Biochemist: The starting design is a nanobody against UPF0159 protein Ta1429 from Thermoplasma acidophilum.

Target: EKVRLIKYSNEREEMQKVLALLMYPFAEDASGIISRIKAMELSEASAILERIRDLRKNRRMKVGRPFEAVNYVFEVTTNYGAFRDLQRHRFLSIVRKPLTVSYGFDVPPIIAKMPDLSEEYAEAMKDAERVYRIIKERYGAWIAQYAVPFAYRYPVVFTTNLAEATYFIELRSTPQAHFDLRDIAIRMYNEIKSVHPSLAGIIKFV

Starting binder: QVQLVESGGALVQPGGSLRLSCAASGFTFSSYTMRWYRQAPGKEREWVAGITGDEGKQGYEDSVEGRFTISRDDARNTVYLQMNSLKPEDTAVYYCTKDYYKGNEMYTSFYWGQGTQVTVSS

Computed backbone of the complex, before any changes:
């Protein structure tokens, strides 16, 4: 899978956390807020989130720090070039394996349309794979990764929060974004919607 | 122990309707988020719809929103996908999945069976 949401928490609990953080600056007593929020119907909590969504006029308006309390773990399998662009975004942590030839490679669409060039491209990838295997056998996987072309894929696990994810998704889901990152952004959005349909509503500019 | 069995797929004409079912056993159904995925020939699997446990909150992929409805019957341990206004691009094998706990955290699962084939064509 190109984008996989690995880990999340219960939506009701996450919504309660966000609402508590939103209301705290205006309250005399934290325990009173918690009691009120626990009693709140999901529809009422969702309506508050919809009002916050409506106040955002464009993608440059941040969703606010309370949404940093909602955390996700994603695994993304993509080519190294796209991963380098992904790294420019602030994520809480990134765990990756050394680059490898085990996940295959991407063929650019313009090359895929040209049979002779596609054949040359595949042969170049086979040559790089052969060199990688020789170096890995002699010097180990960390050194061998320098022989892996940017077109090869590999999985990366990272953590993020809903505020950061909203920023990334809204920035990279536009038609102007590079295709690889746009595809990753839309898939991340759909994965969040699949488990947090109410909270995903804050991601307005997709 | 855990079993998820999809059914209800058929050949239908554009504009038609189908209801898919996913019978679940081997876990406490009511507390788990359930999701439908689909895979068209030559394409990657894609999420279609999800429904949370406890509150029954629904989410939909943009292209099916307004046409498909996910629902659950906790008494029968079954999740449904009502598909209306079917289009040729809805042709796919449909799979249901459940998430699982590990410790106090919920994790997604992509283990599924054979699915159920939906074909929309004249």
């Amino acid at each position: 899978e190109k984008v996989r949401l690995i880990k999340y928490s219960n939506e009701r609990e996450e919504m309660q956390k966000v609402l508590a953080l939103l209301m705290y600056p205006f309250a005399e007593d934290a325990s009173g807020i918690i009691s009120r929020i626990k009693a709140m119907e999901l529809s009422e909590a969702s309506a508050i989130l919809e009002r916050i969504r409506d106040l955002r006029k464009n993608r440059r308006m941040k969703v606010g720090r309370p949404f940093e309390a909602v955390n996700y773990v994603f695994e993304v399998t993509t080519n190294y070039g796209a991963f380098r662009d992904l790294q420019r975004h602030r994520f809480l942590s990134i765990v990756r394996k050394p680059l490898t030839v085990s996940y295959g490679f991407d063929v650019p669409p313009i090359i895929a349309k040209m049979p002779d060039l596609s054949e040359e491209y595949a042969e170049a990838m086979k040559d790089a794979e052969r060199v990688y295997r020789i170096i890995k056998e002699r010097y180990g996987a960390w050194i061998a990764q320098y022989a892996v072309p940017f077109a090869y894929r590999y999985p990366v696990v990272f953590t993020t929060n809903l505020a950061e994810a909203t920023y990334f998704i809204e920035l990279r889901s536009t038609p102007q974004a590079h295709f690889d990152l746009r595809d990753i952004a839309i898939r991340m959005y759909n994965e969040i919607k699949s488990v947090h349909p109410s909270l995903a509503g804050i991601i307005k500019f997709v | 122990q855990v079993q998820l069995v999809e059914s209800g797929g058929a050949l239908v004409q554009p504009g038609g309707s189908l209801r898919l079912s996913c019978a679940a056993s081997g876990f406490t159904f009511s507390s788990y988020t359930m999701r439908w995925y689909r895979q068209a020939p030559g394409k990657e699997r894609e999420w279609v719809a999800g429904i949370t446990g406890d509150e029954g909150k629904q989410g939909y992929e943009d292209s099916v929103e307004g046409r498909f409805t996910i629902s659950r019957d906790d008494a029968r341990n079954t999740v449904y996908l009502q598909m209306n206004s079917l289009k040729p691009e809805d042709t796919a094998v449909y799979y249901c999945t459940k998430d699982y706990y590990k410790g106090n955290e919920m994790y997604t699962s992509f283990y599924w069976g054979q699915g159920t084939q939906v074909t929309v064509s004249s």

How does it sit?

Structural biologist: All poses and outcomes here are predicted rather than measured. With residues numbered sequentially, not by an antibody scheme, the binder's CDR3 pairs backbone to backbone with a target strand at Ile6 and Tyr8. Binder Arg35, Tyr37, Trp47 and Asp62 meet the target helix carrying Glu191, Lys193 and Ser194, while CDR2 reaches target Arg12, Leu42 and Pro197.

Biochemist: With Thr52Met, is binding tightened or loosened?

Structural biologist: Greatly loosened, by the look of the prediction. Thr52 in CDR2 rests against target Pro197, whereas the methionine design finds no reliable pose. The longer side chain may not fit there.

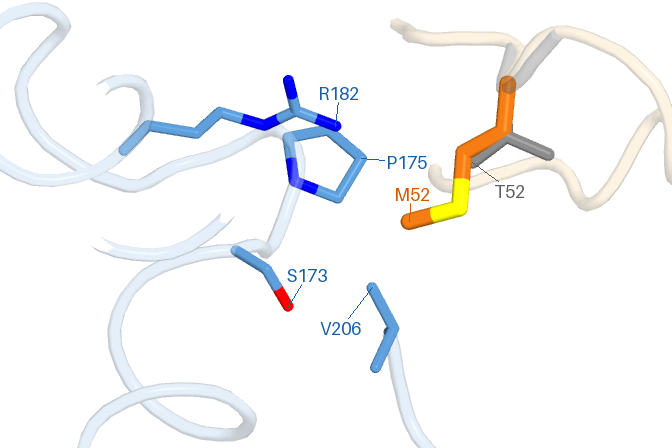
Thr52Met, with the old binder overlaid on the new pose, showing the old side chain in gray, the new in orange, and target Ser173, Pro175, Arg182 and Val206 in blue. The close-ups each come from a single predicted structure, whose polar contacts are dashed; the discussion ignores those that don't recur across predictions.

Biochemist: Does Met106Ile weaken or strengthen the grip?

Structural biologist: It strengthens the predicted grip. This CDR3 residue keeps its backbone hydrogen bond and packing with target Tyr8, and now also touches Ser9 and Asn10. Branching near the backbone favors an extended chain, which may suit the strand pairing. This becomes the parent sequence, on which we build.

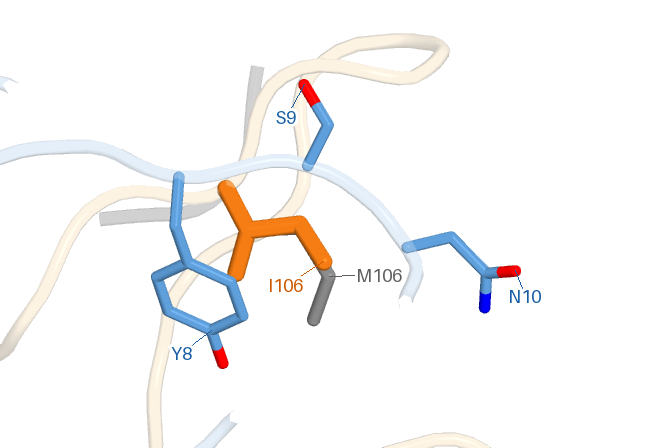
Met106Ile beside target Tyr8, Ser9 and Asn10.

Biochemist: Were the binder to carry Gly59Leu, how would it fare against the parent sequence?

Structural biologist: Far worse, the prediction says. Gly59 in CDR2 only grazes target Lys193 and Pro197. Leucine leans on Pro197, but binder Arg35 loses its packing against target Ser194 and Val195, and binder Trp47 leaves target Asn190. The bulk probably nudges the binder off the helix.

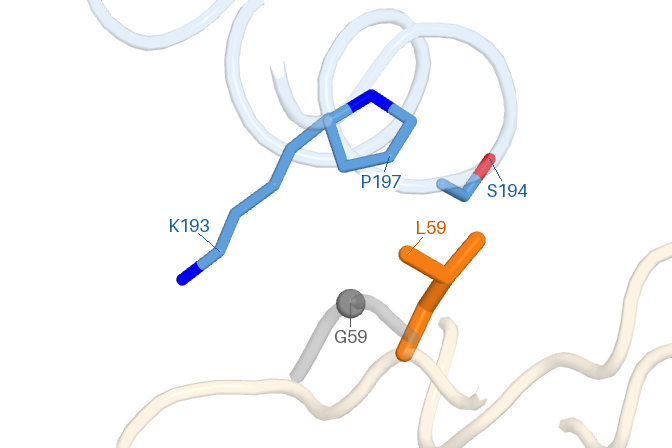
Gly59Leu beside target Lys193, Ser194 and Pro197.

Biochemist: Hypothetically, would Ile106Lys make binding worse or better?

Structural biologist: Much worse, as modelled. Isoleucine's contacts with target Tyr8 through Asn10 give way to an uncertain placement of the binder. A long, charged side chain seems a poor replacement for that compact packing.

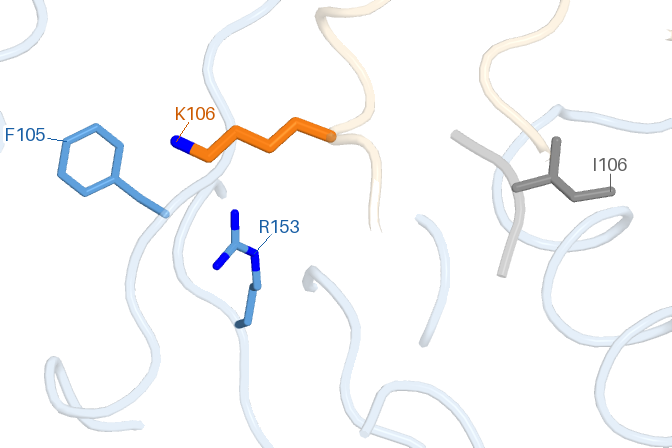
Ile106Lys, with the old binder overlaid on the new pose, and target Phe105 and Arg153.

Biochemist: Does Ile106Leu tighten binding or loosen it?

Structural biologist: It loosens predicted binding sharply, leaving no dependable pose. Leucine is about as hydrophobic as isoleucine but branches one carbon farther out, so shape appears to matter beside target Tyr8. The original methionine may be flexible enough to adapt.

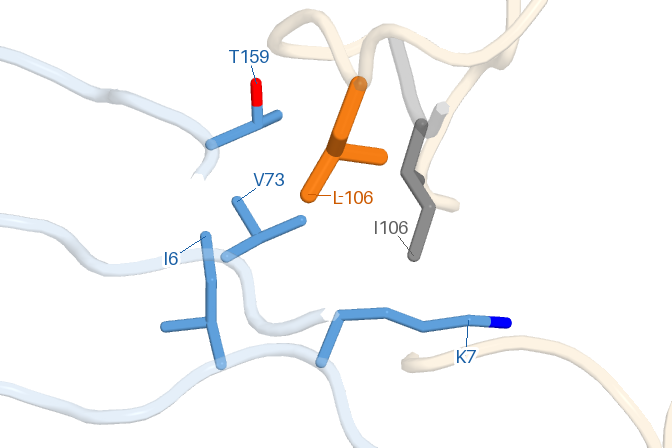
Ile106Leu, with the old binder overlaid on the new pose, and target Ile6, Lys7, Val73 and Thr159.

Biochemist: Can you tell me whether Gly59Ser weakens or strengthens the hold?

Structural biologist: It strengthens the computed hold. Where glycine hardly reaches target Lys193, serine packs against it and hydrogen-bonds to its backbone. Binder Lys57 also trades target Leu42 for Pro197 and Ser198. A small hydroxyl-bearing side chain apparently fits where leucine crowds. Ser59 joins Ile106 in the parent sequence.

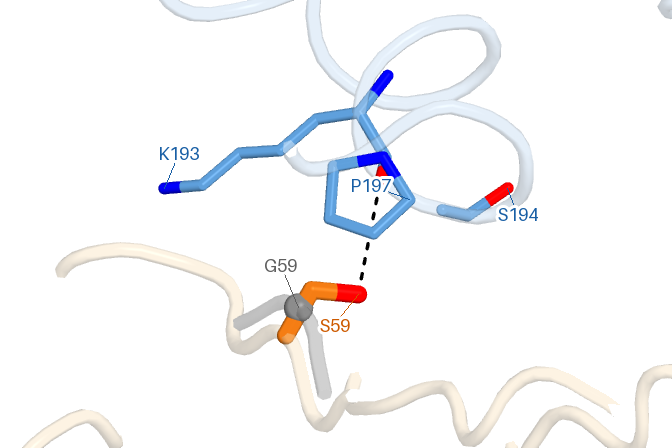
Gly59Ser beside target Lys193, Ser194 and Pro197.

Biochemist: How would a design carrying Asp54Gln + Tyr101His + Phe110Tyr fare?

Structural biologist: It is predicted to be on par with the parent sequence, which stays. In CDR3, Phe110 lies against target Arg4 and Ile6; tyrosine touches Glu1, Arg4, Leu5 and Glu191, hydrogen-bonding to Glu191 and the Leu5 backbone. However, CDR2 position 54 loses its hydrogen bond to target Asn10, and binder position 101 makes no lasting contact either way. Gains and losses may cancel.

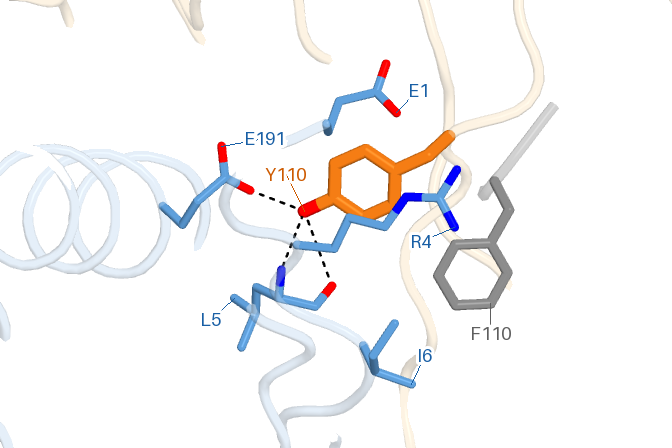
Phe110Tyr among target Glu1, Arg4, Leu5, Ile6 and Glu191.

Biochemist: Would Gly50Asn + Ile106Val + Phe110Glu make it a worse binder or a better one?

Structural biologist: Far worse, by prediction. In CDR2, Asn50 turns a glancing contact with target Ser194 into a hydrogen bond to its backbone. Binder Glu110 forms a salt bridge with target Arg4 but leaves Ile6, and binder Val106 retains only target Tyr8. Binder Arg35 also loses its salt bridge to target Glu191 and its helix packing. Those losses may outweigh the new bonds, though no single substitution can be blamed.

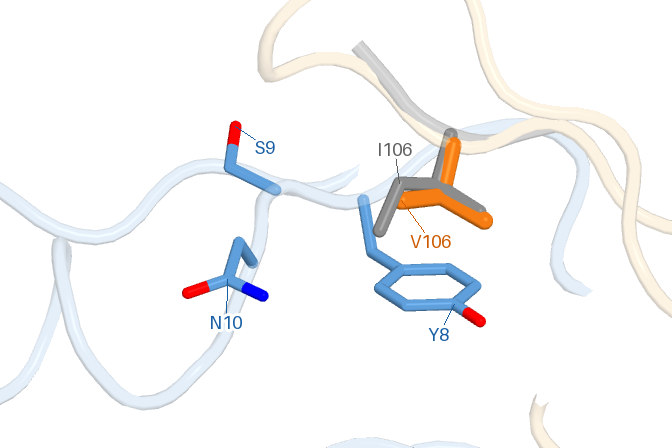
Ile106Val beside target Tyr8, Ser9 and Asn10.

Biochemist: With Lys57Leu + Gln58Thr + Phe110Trp, is binding tighter or looser?

Structural biologist: Slightly tighter, as modelled. In CDR2, Leu57 gives up lysine's hydrogen bond to target Ser198 but touches Leu42 as well as Pro197, both natural partners for a nonpolar side chain. Binder position 58 still only brushes Pro197. Binder Trp110 spreads over target Glu1, Arg4, Leu5 and Glu191 and hydrogen-bonds to the Leu5 backbone. All three enter the parent sequence, with their contributions unresolved.

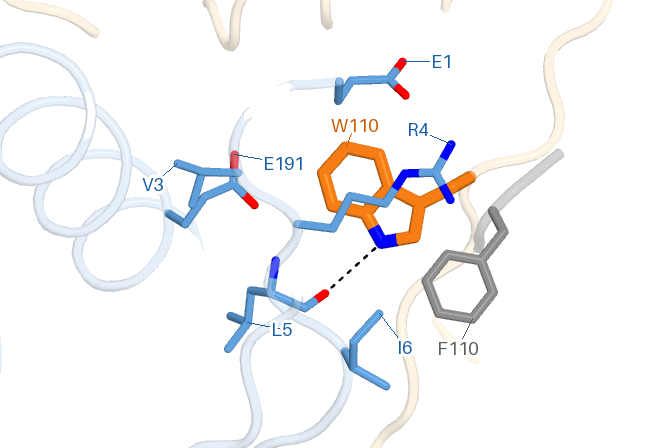
Phe110Trp among target Glu1, Val3, Arg4, Leu5, Ile6 and Glu191.

Biochemist: Does Glu55Gln weaken the grip or strengthen it?

Structural biologist: Neither, the predicted grip is essentially unchanged. This CDR2 residue's salt bridge with target Arg12 becomes a hydrogen bond, and contact with target Leu42 persists. The charge seems dispensable, but the parent sequence keeps Glu55.

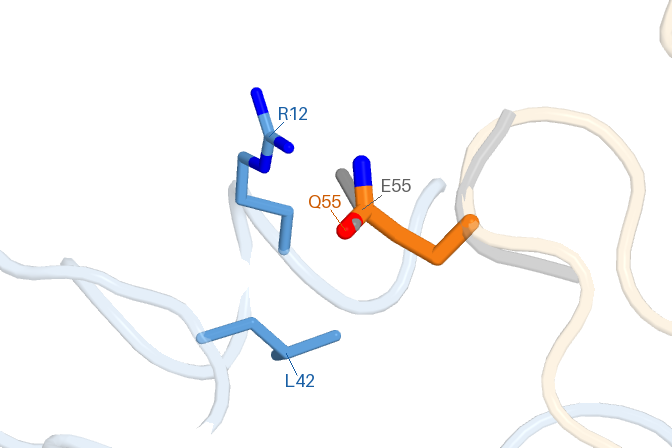
Glu55Gln beside target Arg12 and Leu42.

Biochemist: Were it to carry Ile106Lys + Trp110Phe, how would the binder compare?

Structural biologist: It is expected to do far worse. The parent sequence holds target Tyr8 and Leu5 through these positions, but this design has no trustworthy pose. Lysine is the suspect, having had the same effect alone.

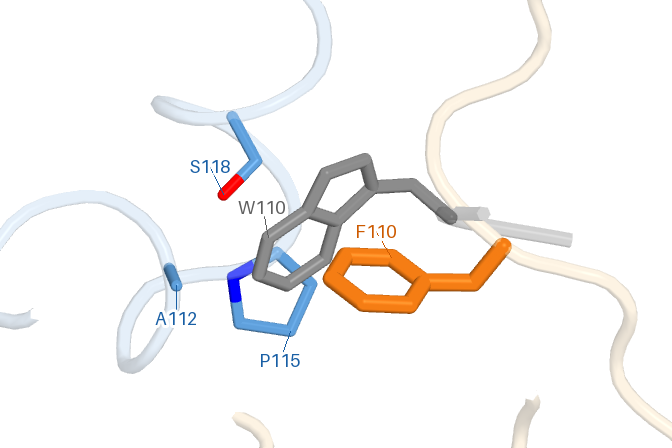
Trp110Phe, with the old binder overlaid on the new pose, and target Ala112, Pro115 and Ser118.

Biochemist: Suppose we take Ser59Tyr + Asn104Tyr + Glu105Trp. Worse or better?

Structural biologist: Much worse in the prediction, with no convincing pose. The design removes binder Ser59, which bonds to target Lys193, and CDR3's Glu105, which forms a salt bridge with target Lys7. Binder Asn104 scarcely meets target Ser9 to begin with. Lost polar bonds or added aromatic bulk could be responsible; the contacts cannot say which.

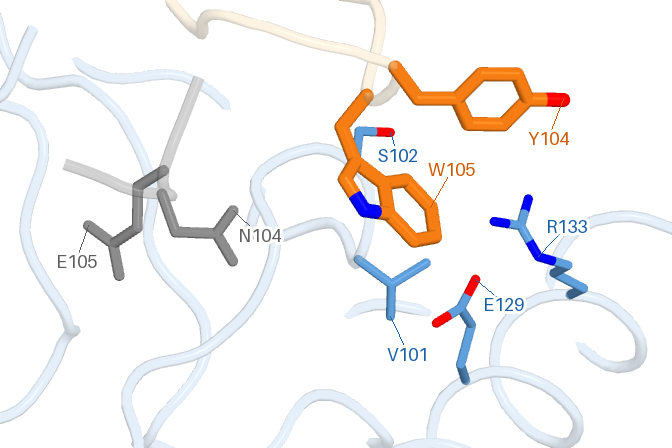
Asn104Tyr + Glu105Trp, with the old binder overlaid on the new pose, and target Val101, Ser102, Glu129 and Arg133.

Biochemist: With Trp110Phe alone, is binding tightened or loosened?

Structural biologist: Seemingly neither, as computed, so Trp110 stays. Phenylalanine keeps only target Arg4, losing the wider packing and the bond to the Leu5 backbone. Those extras apparently add little, suggesting that the earlier slight gain owes something to the CDR2 substitutions.

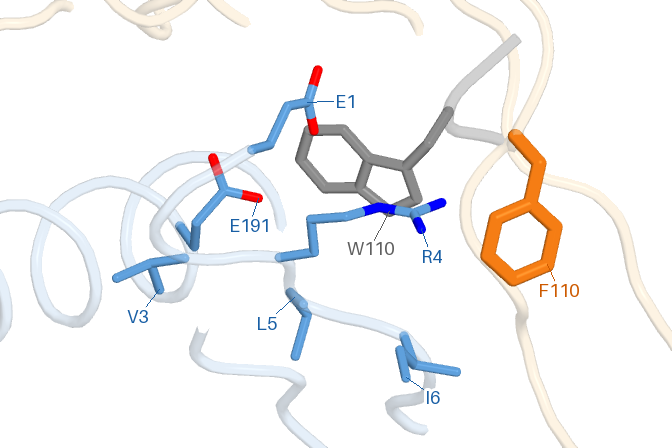
Trp110Phe among target Glu1, Val3, Arg4, Leu5, Ile6 and Glu191.

Biochemist: Would Ile106Asp weaken or strengthen the hold?

Structural biologist: It greatly weakens the predicted hold, and the binder cannot be placed with confidence. Aspartate is charged and forms strands poorly, so it probably cannot replace isoleucine against target Tyr8 and Asn10.

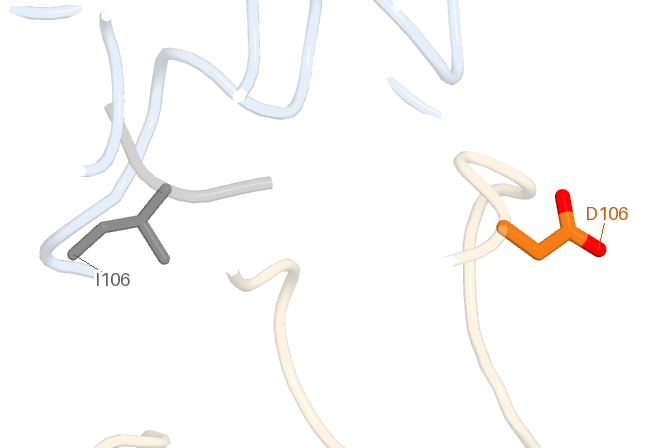
Ile106Asp, with the old binder overlaid on the new pose and no target residue drawn.

Biochemist: Which design comes out best overall?

Structural biologist: The one carrying Lys57Leu + Gln58Thr + Gly59Ser + Met106Ile + Phe110Trp, which has a confidently modelled interface and is predicted to bind far better than the start.

Its sequence: QVQLVESGGALVQPGGSLRLSCAASGFTFSSYTMRWYRQAPGKEREWVAGITGDEGLTSYEDSVEGRFTISRDDARNTVYLQMNSLKPEDTAVYYCTKDYYKGNEIYTSWYWGQGTQVTVSS

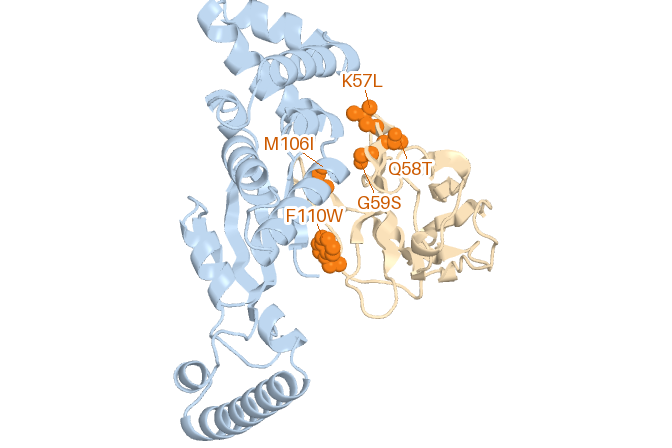
The whole final complex, with the target pale blue, the binder pale orange, and side chains that differ from the start as orange spheres.

Biochemist: What does this target want from a binder?

Structural biologist: The predictions favor a CDR3 paired with the target strand through binder positions 106 and 108, with isoleucine at 106. Against the helix they favor a small serine at binder position 59, alongside the contacts of binder Arg35, Tyr37, Trp47 and Asp62, which are not varied here. Elsewhere on the binder, threonine suits 52 and leucine may help at 57, while 55 accepts glutamate or glutamine and 110 accepts phenylalanine or tryptophan. They disfavor methionine at 52, bulk at 59, and leucine or either charge at 106.